Researcher: The target is a DUF4878 domain-containing protein from Bacteroidales.

Target sequence: MTRPTILTWLLSVCMSISVTTSCGTDTQANKEQSKPLPPLITKEQIKEIYSLYIQKDYAAYADEMLSCDDKPESYKRQIAILLEQHATEHAEEEGNVTGFEVNTIKPQANGQAAEVYLNITYANGNTEEIQLLFIHDGLRWRLR

Starting nanobody: EVQLVESGGGLVQAGGSLRLSCVASGITLNDGISAWYRQPPGNERDWVATILGKATLYADSVKGRFTVSRDNAKNTLYLQMNSLEPEDTATYYCWDNWNEIWGQGTLVTVSS

Backbone model:
């Protein structure tokens, strides 16, 4: 895999610096390597996060996204606007979501990630299976 | 070997147009979040445009002149740039949120 260097190297350097800092000091690195694996994400946790999108709380949904970490407030507002536009356009075609169920949870990365499949029901009666990826950030499960 | 490869940059006179392409390999672009950024010489990388499904959002400096689009059949993200100005001179990068991957960049130079 070839990775571009400009923003990716900054993220990689930050990740390396964080790892190096953890290796070089006890402040952040205490117990990280010895901690038990987190419990697998539950259906309740998945529903809690995805319900933010269904309830049209796009700002709160963006706060659950890893890609929004360490981003300025203006970036998160842009993502929330985009999520709203996307949901609005989908609702014009299918109607609003009337229900969803967690179908499958597939653990990955030795339990640090989970692929999640949701069955979505729309107001027009159509159904759709969508895929989400959740990552445990060391404290809680986050949306990717 | 997941990568994004930009192309279509070059030298163009002010008022001209260019179409940038970003081809994904090793992954399939879908209806998720993808974006274009640019880095003017000697400056920080600036956001240009984002697409999610059919929804698009643009920086104020390019609104009305640039259009982002995606062709899933060609696994390609596009940036149509019209009415180019010297201030649009930059290296342009594509980015995909789901894969958290950047392209290598393509240089656009707009001469007065």
């Amino acid at each position: 895999m070839t990775r571009p260097t400009i923003l990716t190297w900054l993220l990689s350097v930050c990740m390396s610096i964080s790892v190096t800092t953890s290796c070089g000091t006890d402040t952040q690195a205490n117990k990280e390597q010895s901690k038990p694996l987190p419990p697998l994400i539950t259906k309740e946790q998945i529903k809690e996060i995805y319900s933010l999108y269904i309830q049209k709380d796009y700002a709160a949904y963006a706060d659950e996204m890893l890609s929004c970490d360490d981003k300025p407030e203006s970036y998160k507002r842009q993502i929330a606007i985009l999520l709203e536009q996307h949901a609005t356009e989908h609702a014009e075609e299918e109607g609003n979501v009337t229900g969803f169920e967690v179908n499958t949870i597939k653990p990955q990365a030795n339990g640090q990630a989970a692929e999640v499949y949701l069955n979505i029901t729309y107001a027009n009666g159509n159904t759709e299976e969508i895929q989400l990826l959740f990552i445990h950030d060391g404290l809680r499960w986050r949306l990717r | 070997e997941v990568q994004l490869v930009e192309s279509g940059g070059g030298l163009v006179q002010a008022g001209g147009s260019l179409r940038l392409s970003c081809v994904a390999s090793g992954i399939t672009l879908n209806d998720g979040i993808s974006a274009w950024y640019r880095q003017p010489p000697g400056n920080e990388r600036d956001w240009v445009a984002t697409i999610l499904g059919k929804a698009t959002l643009y920086a104020d400096s390019v609104k009305g002149r640039f259009t982002v689009s995606r062709d899933n059949a060609k696994n390609t993200l596009y940036l149509q740039m019209n009415s180019l100005e010297p201030e649009d001179t930059a290296t342009y990068y594509c980015w995909d949120n789901w894969n958290e991957i950047w392209g290598q960049g393509t240089l656009v130079t707009v001469s007065s």

Modeller: All structures and binding effects here are model predictions, with no assay behind them.

Researcher: With each chain numbered sequentially, what does the nanobody's I51V+L52D do?

Modeller: It is expected to hurt badly. Binder I51 only grazes target L82, but L52, in CDR2, rests against the target's helical L82, L83 and H86. The variant has no reliable pose. A charge on that greasy patch is the likely problem, though the mutations aren't separated.

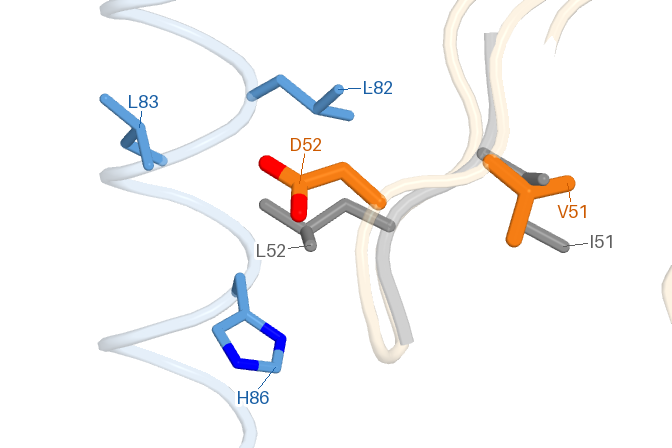
L52D+I51V by target L82, L83 and H86, with old side chains gray, new ones orange and target residues blue. In every panel, a dashed line is a polar contact in that particular model; the description keeps to bonds found in a majority of the models.

Researcher: And I33L+L57M+N97K?

Modeller: Predicted affinity is much lower. In the baseline, I33 brushes target M65, L57 lies against target Q78, and N97 in CDR3 hydrogen-bonds to target S67. Lysine may be too long for that bond, but the variant can't be placed confidently, so this is a guess.

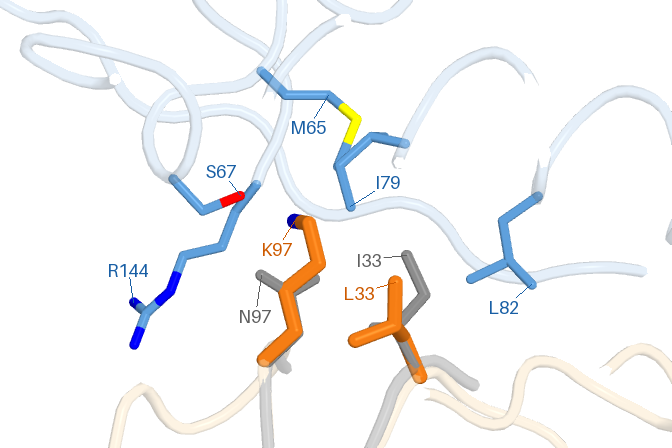
N97K+I33L near target M65, S67 and R144.

Researcher: What about T56S+N97D+N99Y?

Modeller: That is less likely to bind, by the model. Binder T56 lightly touches target L82 and Q85, and N99 skims target R144. Aspartate at 97 keeps asparagine's shape but loses its hydrogen-bond donor. With no dependable pose, the cause stays open.

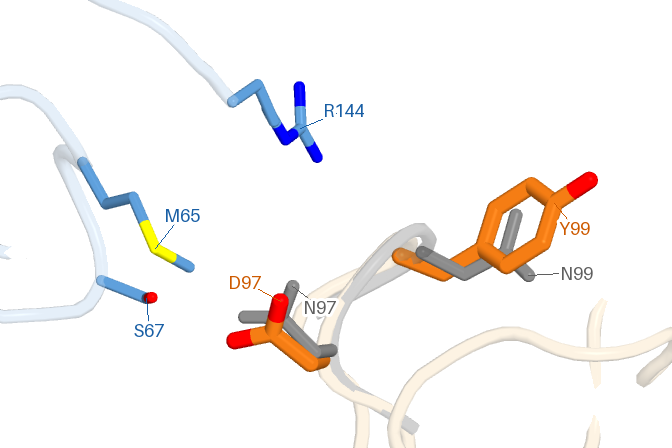
N97D+N99Y near target M65, S67 and R144.

Researcher: How does N99Y+E100D fare?

Modeller: It is predicted to improve binding and becomes the baseline. The pose shifts, and binder Y99 just reaches target L7. D100 keeps glutamate's packing and salt bridge with target R144. The shorter acid may hold that pairing with less flexibility, but neither mutation can take the credit alone.

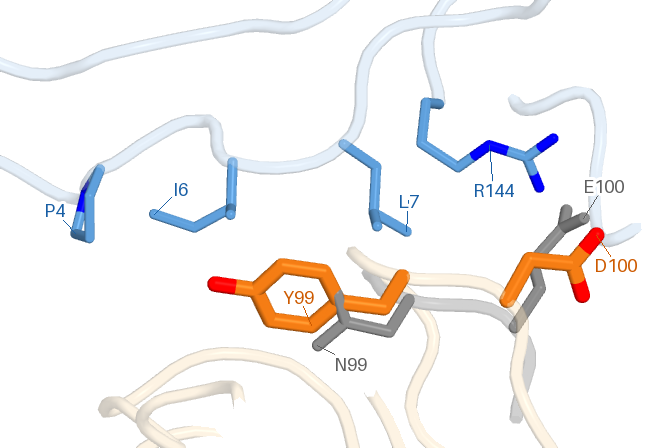
E100D+N99Y with target L7 and R144.

Researcher: What happens with D31N+L52S+T56D?

Modeller: The model makes binding far less likely and settles on no pose. Binder D31 has no lasting contact to lose, and T56 only slight ones. Serine at 52 is small and polar, probably a poor cover for target L82, L83 and H86, although the other mutations may contribute.

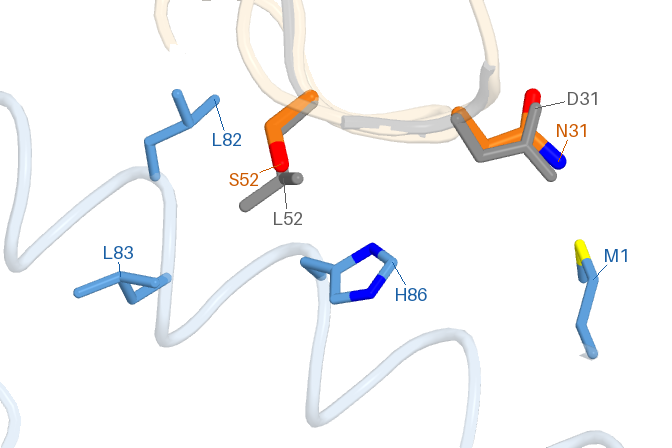
L52S+D31N, with target L82, L83 and H86.

Researcher: And W98A?

Modeller: It is expected to hurt. This CDR3 tryptophan lies across the target's strand residues Q131, L132 and L133. With alanine, the pose moves and position 98 makes a backbone hydrogen bond to target R144 instead. That apparently cannot replace the ring's broad packing.

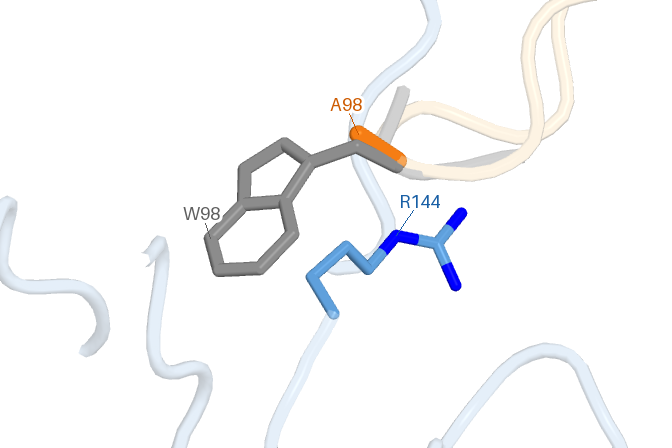
W98A beside target R144.

Researcher: What does L57W do?

Modeller: Predicted affinity falls sharply. Binder L57 sits against target Q78, while the tryptophan variant has no trustworthy placement. The ring is probably too bulky for this spot along the helix.

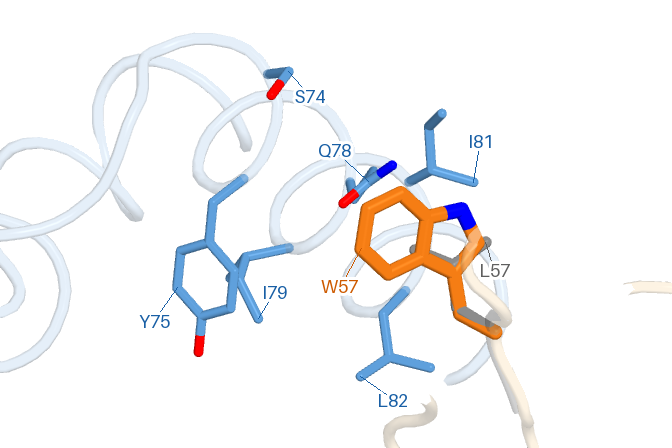
L57W by target Y75, Q78, I79 and L82.

Researcher: How about T56S+N97D+D100R?

Modeller: It is predicted to impair binding severely, and no clear pose emerges. The mutations alter the binder's light contact at 56, its hydrogen-bonding residue at 97, and its acid facing target R144. Reversing that charge plausibly turns attraction into repulsion, but this trial doesn't isolate it.

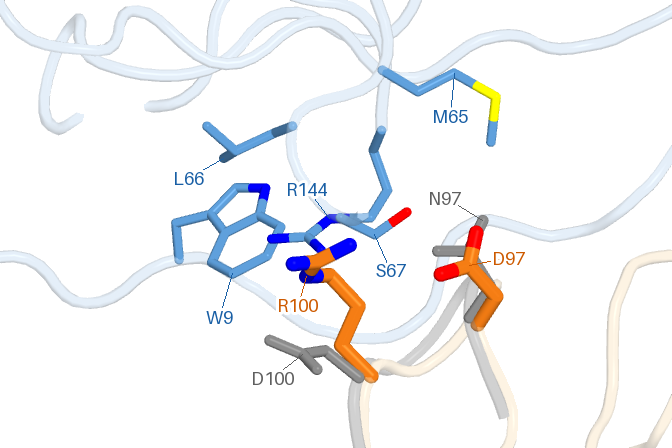
D100R+N97D near target S67 and R144.

Researcher: And L52F?

Modeller: Predicted affinity is lower. Leucine covers target L82, L83 and H86, whereas phenylalanine meets I79 and L82 in a shifted pose. Binder K54 also loses its salt bridge to target E93, and binder A55 leaves target H86. In this baseline, the larger ring seems to displace CDR2.

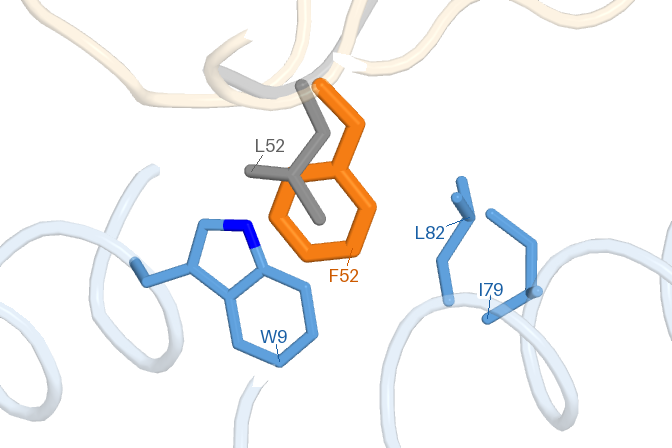
L52F with target I79 and L82.

Researcher: What about L57I?

Modeller: That is expected to help greatly, and it is the new baseline. The pose adjusts, and binder I57 keeps target Q78 while adding I79 and L82. Isoleucine is the same size as leucine but branches nearer the backbone, which seems to fit this largely hydrophobic helix face better.

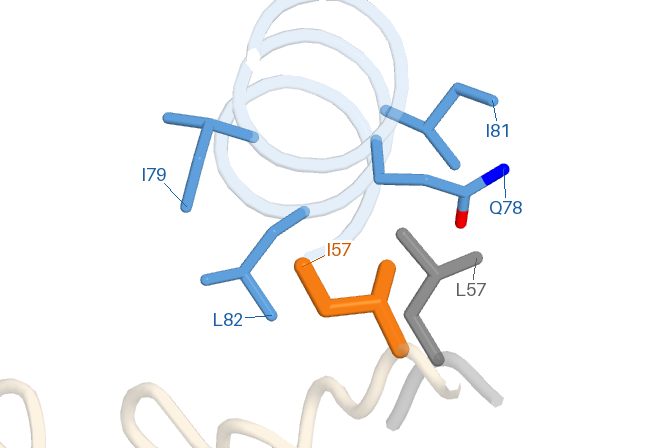
L57I among target Q78, I79, I81 and L82.

Researcher: And D100R alone?

Modeller: It is much less likely to bind, by the model. Arginine still packs against target R144, but the salt bridge gives way to neighbouring positive charges. The pose shifts, binder W95 leaves target S67, and binder N97 loses its hydrogen bond to the R144 backbone. Repulsion appears to unsettle the surrounding contacts too.

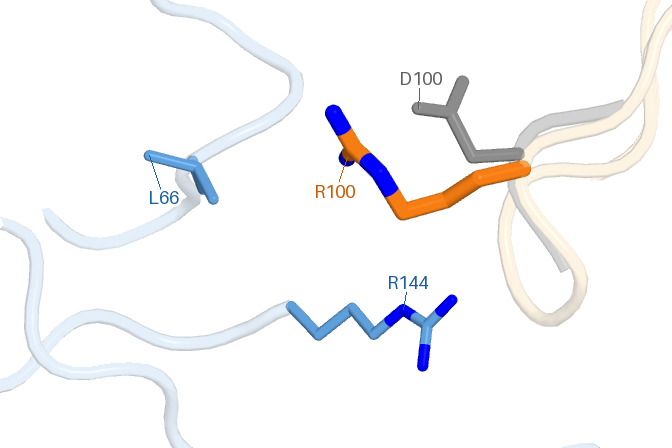
D100R beside target L66 and R144.

Researcher: What comes of A55S+I57L?

Modeller: Predicted affinity is far lower. Binder S55 stays against target Q85 and H86 and hydrogen-bonds to E89, and binder N97 regains its bond to target S67. But as the pose moves, position 57 loses target I79, and framework W47 loses target Y75. The added bonds don't seem to repay the lost packing, consistent with isoleucine's earlier advantage, though serine's share is unknown.

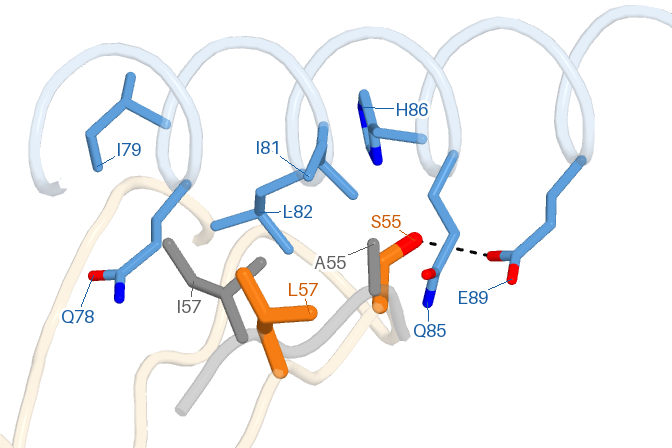
A55S+I57L along target Q78, I79, L82, Q85, H86 and E89.

Researcher: And W98Y+Y99P?

Modeller: It is expected to hurt a great deal, and the placement is uncertain. Tyrosine offers a smaller ring to target Q131, L132 and L133. Binder Y99 has no steady contact by now, but proline restricts the backbone and could distort CDR3. Either mutation might be responsible.

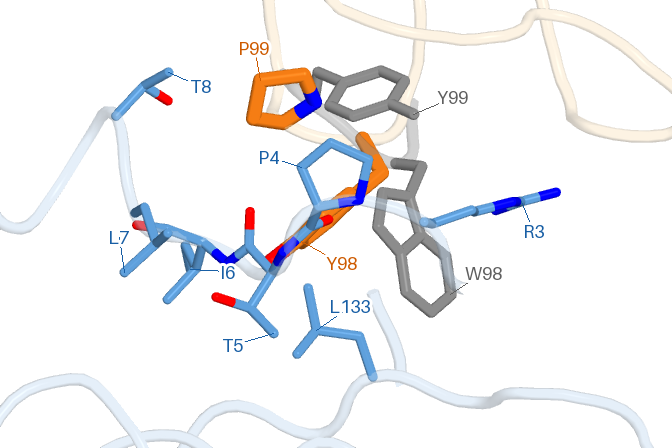
W98Y+Y99P near target I6, L7 and L133.

Researcher: What does S34M+L52F+I57V do?

Modeller: Binding is predicted to improve, so this becomes the baseline. Binder 34 has no stable target contact before or after. F52 now keeps leucine's hold on target L82, L83 and H86, while V57 retains target Q78 and L82 and trades I79 for I81. Since L52F alone was unfavourable in an earlier baseline, context seems to matter. Perhaps the smaller valine lets the ring settle, but no mutation's part is isolated here.

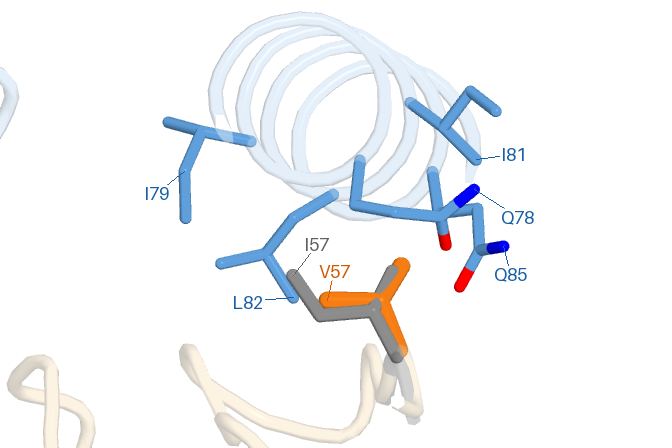
I57V among target Q78, I79, I81 and L82.

Researcher: How about I33V+K54G+D100Q?

Modeller: The model finds it far less likely to bind, with no convincing pose. Binder I33 only brushes target M65, and K54 now merely grazes target E89 and E93. Neutral glutamine cannot keep the salt bridge to target R144, the likeliest cost, though glycine may also loosen CDR2.

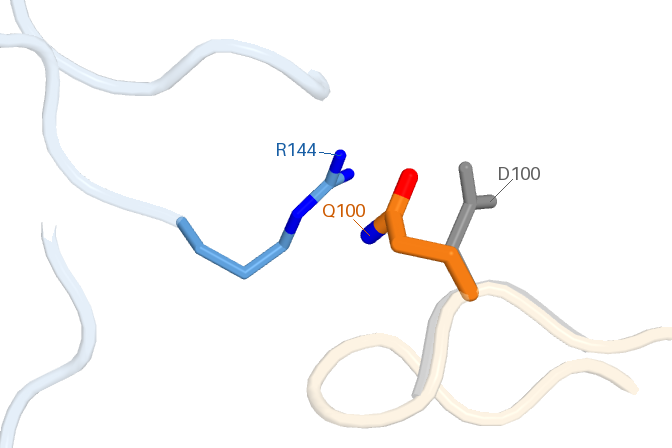
D100Q beside target R144.

Researcher: And N30R+F52P?

Modeller: It is predicted to impair binding heavily, leaving the pose unresolved. Binder N30 makes no persistent contact, while F52 covers target L82, L83 and H86. Proline removes that ring and constrains the loop, making it the stronger suspect.

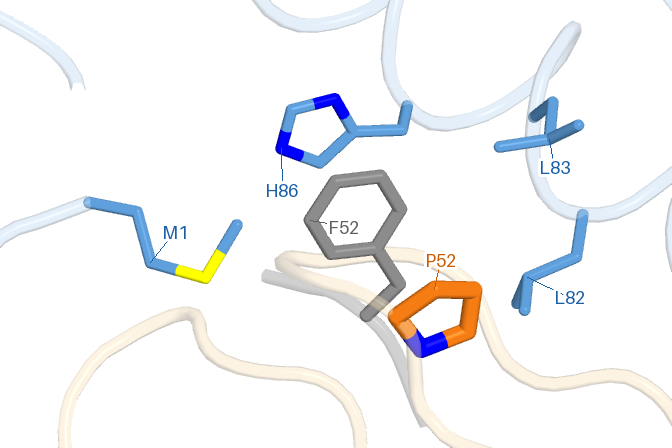
F52P by target L82, L83 and H86.

Researcher: Which design is best overall?

Modeller: The one carrying S34M+L52F+L57V+N99Y+E100D relative to the start. Its predicted affinity is much higher, and its interface is modelled with confidence.

Final sequence: EVQLVESGGGLVQAGGSLRLSCVASGITLNDGIMAWYRQPPGNERDWVATIFGKATVYADSVKGRFTVSRDNAKNTLYLQMNSLEPEDTATYYCWDNWYDIWGQGTLVTVSS

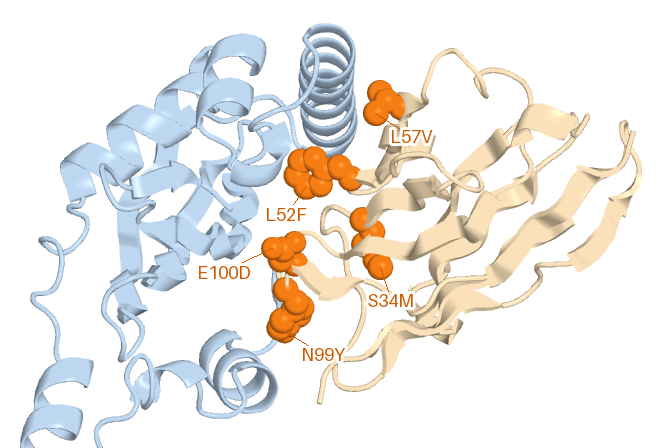
The final complex, with the target pale blue, the binder pale orange and the changed side chains as orange spheres.

Researcher: What does this target want from a binder?

Modeller: The predictions favor close, mostly hydrophobic packing along the target helix from Y75 to H86. Binder 57 does best with isoleucine or, alongside S34M+L52F, valine. Position 52 suits leucine or, in that same combination, phenylalanine. Binder W47, T50 and A55 complete this surface, with a backbone hydrogen bond from T56 to target Q85.

In CDR3, they favor tryptophan at 98 over target Q131 to L133 and an acid at 100 against target R144, supported by binder N97 on that arginine's backbone and W95 on target S67.

They argue against tryptophan at 57, alanine at 98 and arginine at 100. Polar residues or proline at 52 also look risky, though they appear only in combinations, as does trading packing for extra hydrogen bonds.